# Fitting a minibinder to a Gemmiger flavodoxin-like protein

The surface our binder covers has two neighbouring parts: a largely hydrophobic helix with a tryptophan nearby, and a group of loops offering serines, exposed backbone and acidic side chains. It belongs to a flavodoxin-like domain-containing protein from Gemmiger.

Target sequence: MYETPRPENCAPPRILIAFYTYSGSTGKLAEVLQRLTGGTLTRLYPSQPYPSRFPELLEQVRREIHSHHYPRLLPVSESPAGYDIIFVGTPNWCGTVAPPLAAWLRRNRTALTGKVLLPFYSHCGGEPGDIAGAVRSLCPQAQVGPAFAACPDEGDLAAKLGVWLTGCGVLPTFAV

Starting binder, 78 residues long: NKSEEERKKYMKIFFDFIEEIQKDLEKAIKKNPDKKSKIKKKFQKTAIKELDKLLKGADPSIKKELKRLLKIFFDLQN

A model of the two together, with the target as the first chain:
């Protein structure tokens, strides 16, 4: 059996994991993703927290999405400019990217030019949407890959993420 | 319009139902914070069945709309 030599001079990609999480489900995905990739975690915080009651939360989220008037964010220490692959994480809010992540993407549009963007999102079986399409609309000059979707209470999350990461070329394949 | 009046009636029933679910969910999570994901899944399964009972007399389009809003509720709580 002949084995192909490994490339000796390839530096590993620098990986940023930027995400918004409301109740922690997207954050759990981000932590597993960090374990698999060694990426730098960057949690996004709106300067004003969202309402806890559903009617007020739904009204504010729908308004921000439809008006494209996204919240201000607390300061973020990491810039995507220093990274090769940027994972962007969000809950599935009304079938699209949550406004805090949308704010970060719009703010960093220039720095994301030519970067690989890999969306991931948490859901509970709600409104279907095109999260990757929403990210592509916010960052039209980035290379947006396929999104990873998970319900956080599903089993085998690390295995499912591993398959996705291999398919995206982030994790190596060891097949012959 | 009569269908709009029916829709407003069931929207009130729905938001009253959601408010009660949200209070019960928060209480259950506070009691067992380590089981948050399992608690949310159990509440969602039960809420679907209870909503079906509350909507028994509703027009099919109203049932569909409110079942989607219930899923959005659990997504927003995610």

The binder's first helix lies against target Phe54 and Pro55, and its second runs past Ser23 and Asp153. Its third sets Leu76 on the hydrophobic patch and leads into Asn78, which sits among the target's loops. All structures and binding changes here are computed predictions, not observations. Each step alters the working design, meaning the best one so far.

## L76I/N78T

Does L76I/N78T reduce binding to the target? No, predicted binding holds. Isoleucine keeps target Phe54, Leu57 and Trp93 but trades Leu58 and Val61 for Tyr22, while binder Leu69 picks up Leu58. Threonine, like asparagine, hydrogen-bonds to target Ser23 and Ser25. These exchanges may balance out, and we keep the starting design.

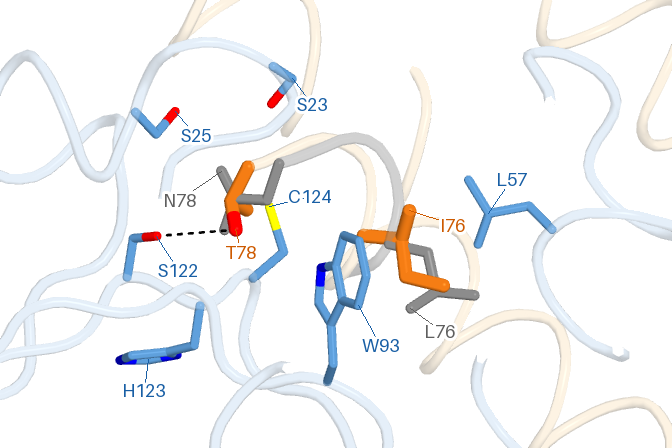
L76I/N78T near target Ser23, Leu57 and Trp93, with old side chains gray, new ones orange and target residues blue. Here and below, any dashes link polar atoms that lie close in one sampled model; only those that persist from model to model count as bonds in the text.

## D75T/L76V/N78H

Does D75T/L76V/N78H strengthen the binder's hold? No, modelled binding gets far weaker. Threonine loses the hydrogen bonds from binder Asp75 to the backbone of target Cys124, Gly126 and Glu127. The smaller valine gives up target Leu58 and Val61, and histidine loses Ser25 and His123. Any of these losses could contribute.

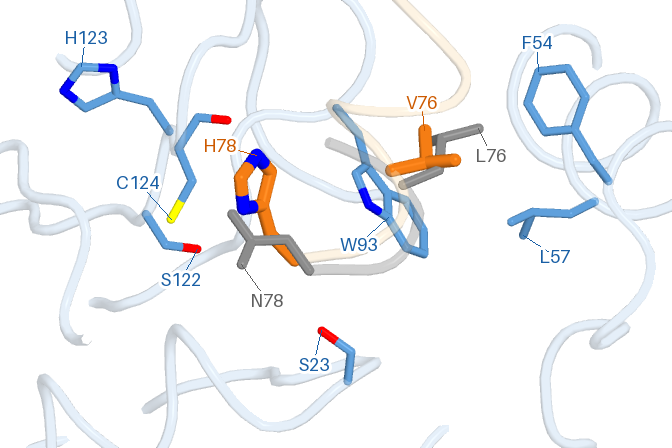
L76V/N78H beside target Ser23, Phe54, Trp93 and His123.

## D34E/L76F/N78A

True or false: D34E/L76F/N78A binds less tightly than the working design? False; it is predicted to bind more tightly. Phenylalanine keeps leucine's target partners, Phe54, Leu57, Leu58, Val61 and Trp93, and adds Cys94, so its broad ring plausibly fills the patch better. Alanine sheds asparagine's side-chain hydrogen bonds yet still nestles against target Ser122, His123 and Cys124. Binder loop position 34 makes no lasting contact either way. We cannot divide the credit, and all three substitutions enter the working design.

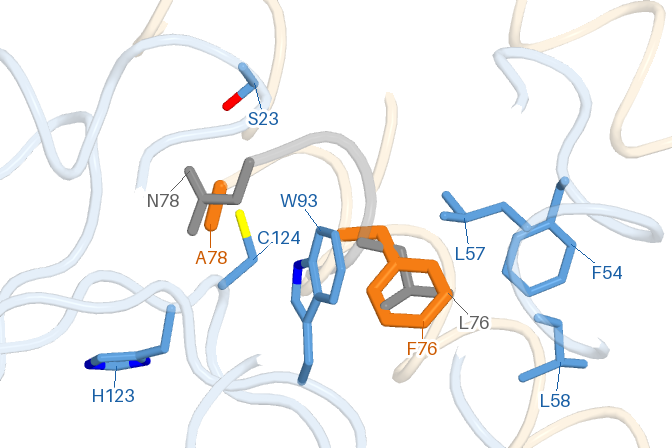
L76F/N78A among target Phe54, Leu57, Trp93 and Cys124.

## K38E/F76Y

What is your best estimate: does K38E/F76Y strengthen, weaken or preserve binding? It weakens it, by this prediction. Tyrosine meets the same target residues as phenylalanine, and position 38, in the second helix, only grazes target Asp153 before and after, so the contacts offer no explanation. A hydroxyl in oily surroundings, or a new acid near that aspartate, might be costly.

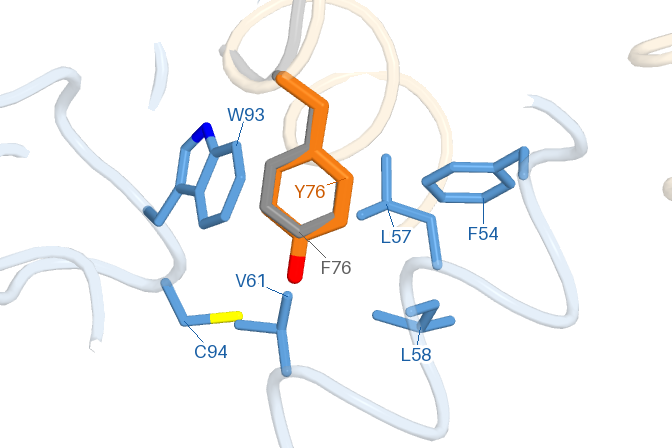
F76Y against target Phe54, Leu57, Val61 and Trp93.

## F15I/S37A

Does F15I/S37A compromise binding relative to the working design? No, computed binding about matches it. Isoleucine, in the first helix, keeps target Pro55 but loses Phe54. Alanine, in the second, still rests on target Pro152 and Asp153 without serine's hydrogen bond to the Pro152 backbone. Both lost contacts look dispensable here, and neither substitution is kept.

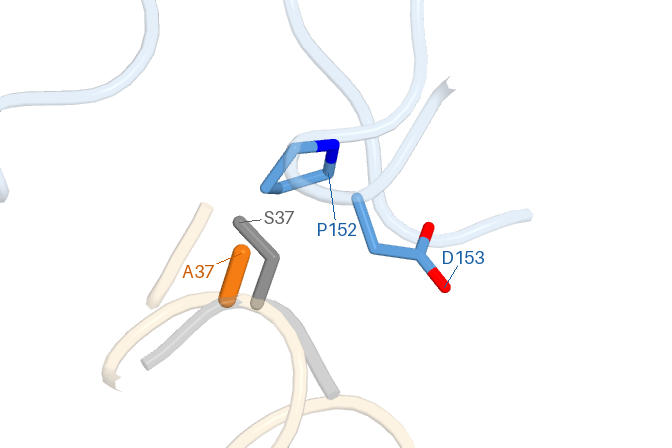
S37A beside target Pro152 and Asp153.

## E19D/Q22R/D75Q

Does E19D/Q22R/D75Q reduce binding? Yes, it reduces predicted binding. In the first helix, the shorter aspartate loses the salt bridge to target Arg53, and arginine loses the hydrogen bond to the Ser52 backbone. Binder Gln75 bonds to the backbone of target Cys94 instead of the Cys124 loop. The cost may be spread across these polar contacts.

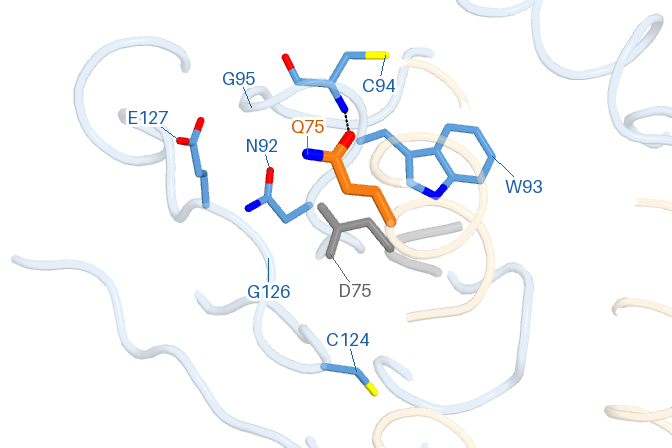
D75Q with target Cys94, Cys124, Gly126 and Glu127.

## K40Q/F74M/F76D

Does K40Q/F74M/F76D tighten the binder's grip? No, binding is expected to be far weaker. The binder cannot be placed reliably, so we cannot read its new contacts. Previously, its Lys40 hydrogen-bonded to target Ser25 and its Phe74 only brushed Cys124. Putting a charge where its Phe76 met the hydrophobic patch is the likeliest cause, though this step does not isolate it.

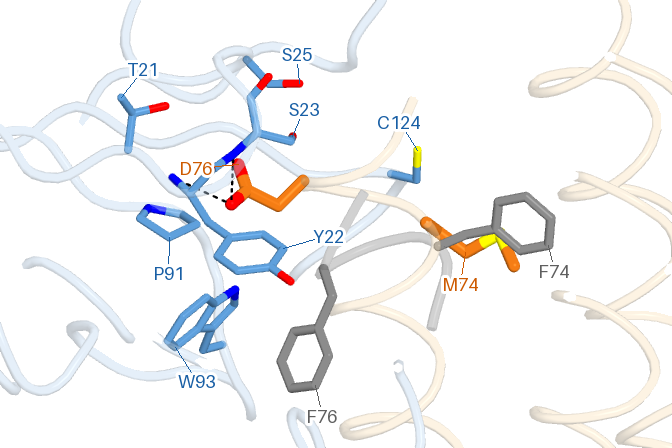
F74M/F76D drawn with target Tyr22, Ser23, Trp93 and Cys124.

## F74Y/F76Q

True or false: F74Y/F76Q binds less tightly than the working design? True, far less tightly in the model. Binder position 74 still only skims target Cys124, but glutamine retains just Leu57 and Trp93 of the ring's partners. Binder Arg68 also loses its salt bridge to target Glu127. Again, a polar side chain seems ill suited to the patch.

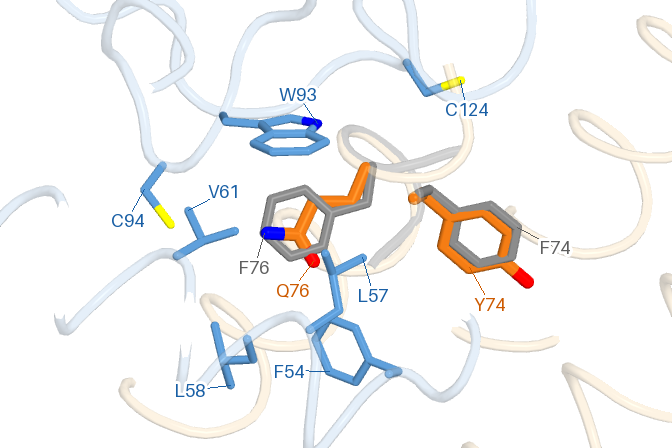
F74Y/F76Q near target Phe54, Leu57, Trp93 and Cys124.

## S37G/K40L

Would you estimate that S37G/K40L strengthens, weakens or preserves binding? It strengthens it, by this prediction. Leucine exchanges lysine's hydrogen bond to target Ser25 for packing against Cys124 and Pro152. Glycine gives up serine's contacts with Pro152 and bonds through its backbone to target Asp153.

Nearby, binder Lys36 gains hydrogen bonds to target Ser23 and Ser25, while binder Lys41 loses its Asp153 salt bridge and Gln44 its bond to Cys124. The second helix may settle better with a nonpolar side chain facing the cysteine and proline. Both substitutions join the working design.

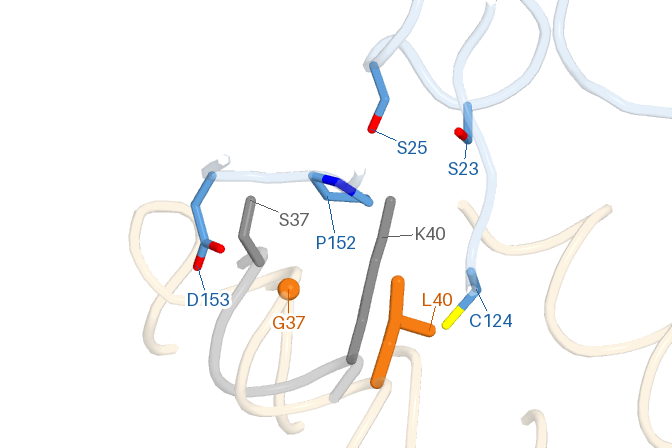
S37G/K40L facing target Ser25, Cys124, Pro152 and Asp153.

## K36E/F76L

Does K36E/F76L compromise binding relative to this new working design? Yes, predicted binding suffers. Glutamate forms a salt bridge with target Lys28 but loses lysine's contacts with Ser25 and Pro152. Leucine gains a backbone hydrogen bond to target Trp93 yet lets go of Val61 and Cys94. The new bonds apparently do not repay the losses.

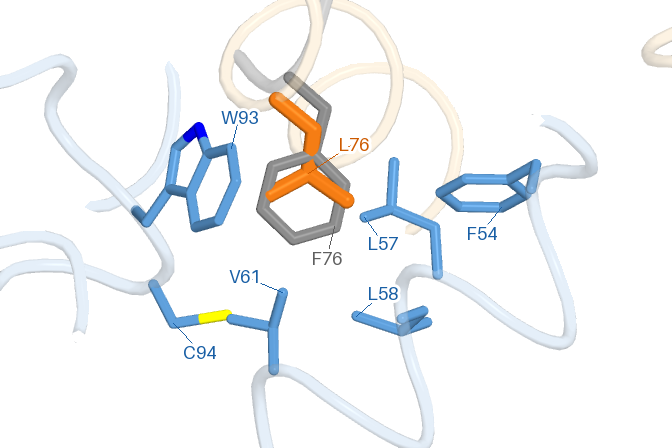
F76L with target Phe54, Val61, Trp93 and Cys94.

## K35R/D75M

Does K35R/D75M reduce binding? No, modelled binding holds. Binder loop position 35 stays at the fringe of target Asp153. Methionine loses aspartate's hydrogen bonds to the target's Cys124 loop and makes only glancing contacts. The contacts do not explain this tolerance, but it suggests those bonds are not essential. The working design is unchanged.

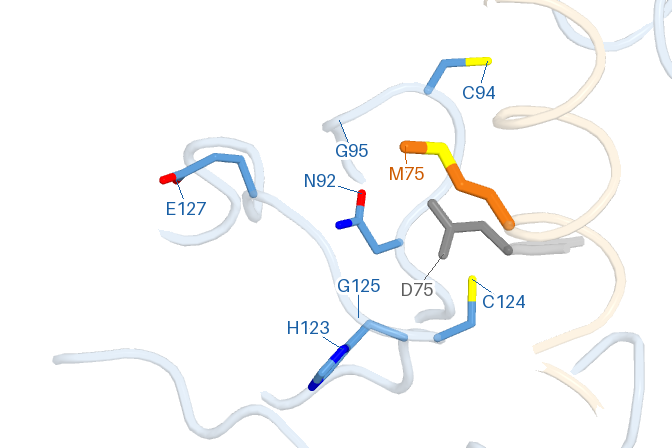
D75M near target Asn92, Cys94, Cys124 and Glu127.

## K35R/Q44R/D75E

Does K35R/Q44R/D75E strengthen the hold? No, predicted binding stays roughly where it was. Binder Arg35 remains peripheral, and Arg44, in the second helix, gains a hydrogen bond to the target Cys124 backbone. Glutamate preserves aspartate's charge and its bonds to target Cys124 and Gly126, though not Glu127, while binder Leu40 slips off Pro152. It looks like an even trade and is not carried forward.

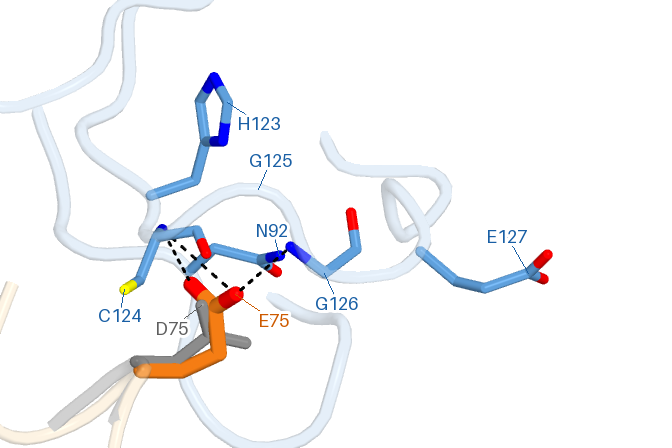
D75E alongside target His123, Cys124, Gly126 and Glu127.

## K36T/D75L/A78S

True or false: K36T/D75L/A78S binds less tightly than the working design? True, and the computed drop is large. The short threonine loses lysine's hydrogen bonds to target Ser23 and Ser25. Leucine keeps only the packing against target Gly126, while serine retains most of alanine's contacts but not Pro152. Since methionine is tolerated at binder position 75, the missing aspartate bonds alone seem insufficient as an explanation, and losing Lys36 may matter.

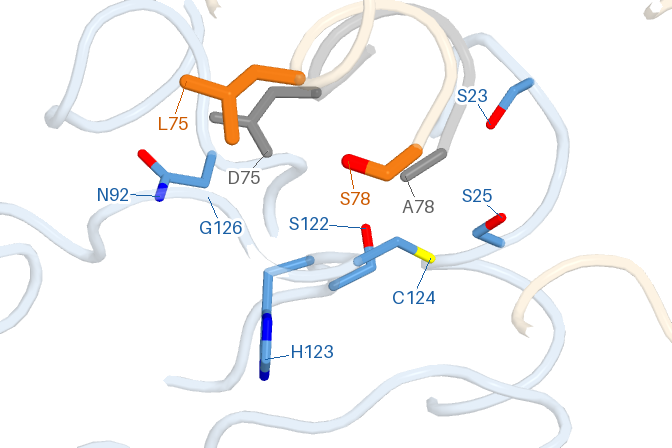
D75L/A78S among target Ser23, Ser25, Cys124 and Gly126.

## K71R/F73L/A78L

What do you expect of K71R/F73L/A78L: stronger, weaker or preserved binding? Weaker, by this prediction. In the third helix, arginine still meets target Gly126 and leucine still meets Phe54. The terminal leucine adds packing against target Ser25 and Ser122 but leaves Cys124. The contacts give no clear cause, though bulk at the binder's tip may fit awkwardly.

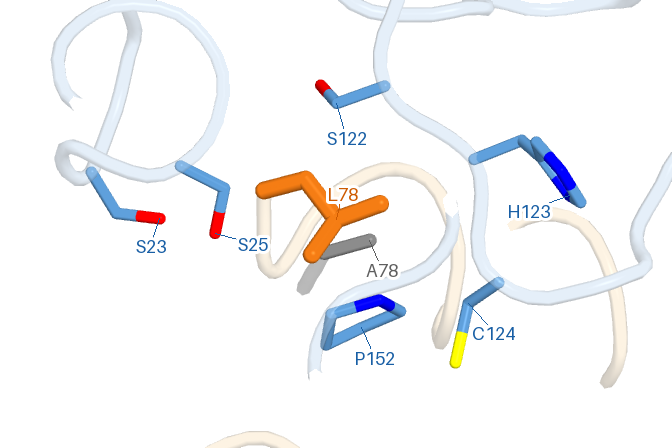
A78L with target Ser25, Ser122, Cys124 and Pro152.

## G37K/R68Y/Q77Y

Does G37K/R68Y/Q77Y compromise binding? Yes, the model predicts that it does. Lysine reaches target Cys151 but loses glycine's backbone bond to Asp153. In the third helix, Tyr68 still touches target Glu127 but cannot form a salt bridge, and Tyr77 gains a backbone bond to Ser23. Binder Phe14 and Ile72 both leave target Phe54, so the cost may extend beyond the substituted sites.

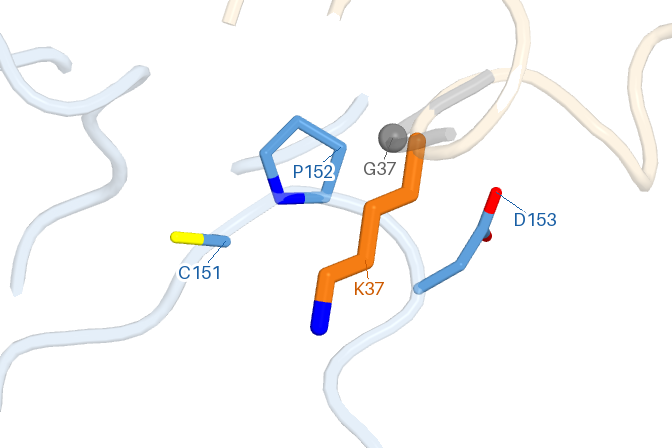
G37K beside target Cys151, Pro152 and Asp153.

## K38Y/K71P

Does K38Y/K71P reduce binding? No, computed binding holds. Tyrosine loses a marginal contact with target Asp153, and proline draws back from Gly126. Binder Arg68 loses its Glu127 salt bridge, perhaps offset by new hydrogen bonds from binder Gln44 to target Cys124 and from Asp75 to Asn92. Proline often disrupts helices but seems tolerated here. Neither substitution is kept.

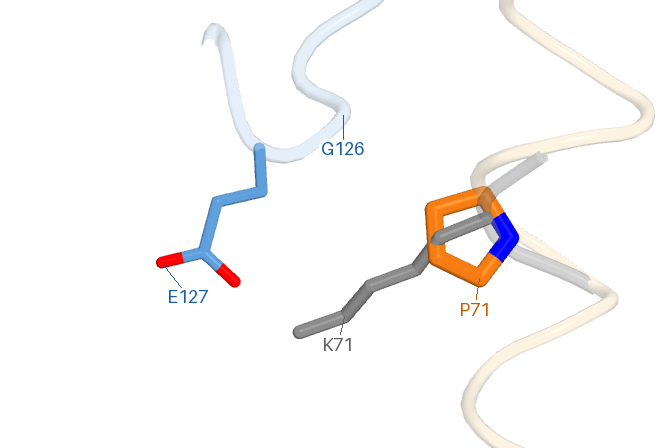
K71P near target Gly126 and Glu127.

## K38M/I72Y/D75N

Does K38M/I72Y/D75N strengthen binding? No, it is predicted to stay about level. Methionine finds no stable partner, and tyrosine, in the third helix, keeps target Cys94 but loses Phe54. Neutral asparagine bonds to the backbone of target Asn92 and Cys124, again suggesting that binder position 75 needs no charge. The working design stands.

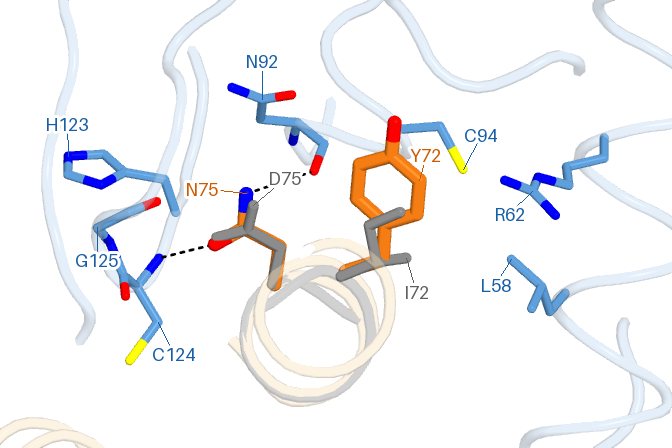
I72Y/D75N with target Asn92, Cys94, His123 and Cys124.

## D34E/S37G/K40L/L76F/N78A

The best design overall combines D34E/L76F/N78A with S37G/K40L. It is predicted to bind far better than the start, and its interface is modelled with confidence.

Final sequence: NKSEEERKKYMKIFFDFIEEIQKDLEKAIKKNPEKKGKILKKFQKTAIKELDKLLKGADPSIKKELKRLLKIFFDFQA

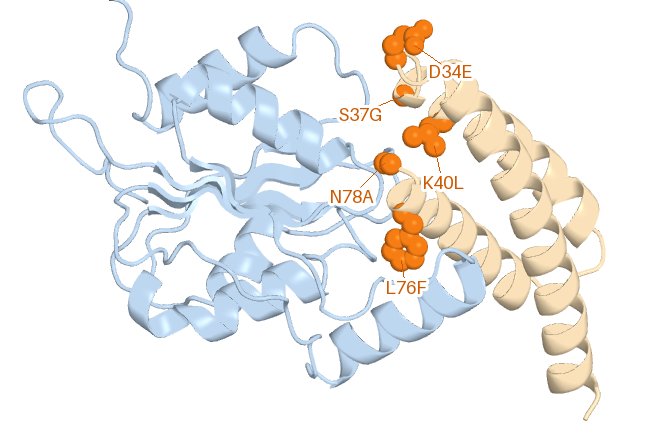
The whole complex, with the target pale blue, the binder pale orange and side chains changed from the start as orange spheres.

So what does this target want? Because every step changes several residues, the answer is an inference. The predictions most consistently favor a large nonpolar ring at binder position 76, covering target Phe54, Leu57, Leu58, Val61, Trp93 and Cys94. Designs replacing that phenylalanine with tyrosine or leucine fare worse, and those with glutamine or aspartate far worse. Hydrophobic side chains from the first and third helices complete the packing around target Phe54.

At the target's loops, the predictions favor binder Lys36 reaching Ser23 and Ser25, the pairing of tiny Gly37 with nonpolar Leu40 near Pro152 and Asp153, and a compact Ala78. Histidine and leucine at that tip appear only in poorer designs, but so does serine, so small size is no guarantee.

Binder position 75 accepts aspartate, glutamate, asparagine or methionine, although designs with threonine, glutamine or leucine there fall back, and the Arg68 salt bridge appears expendable. Above all, the predictions favor keeping polar groups off the hydrophobic patch and preserving the binder's hold on the target's Ser23 and Ser25.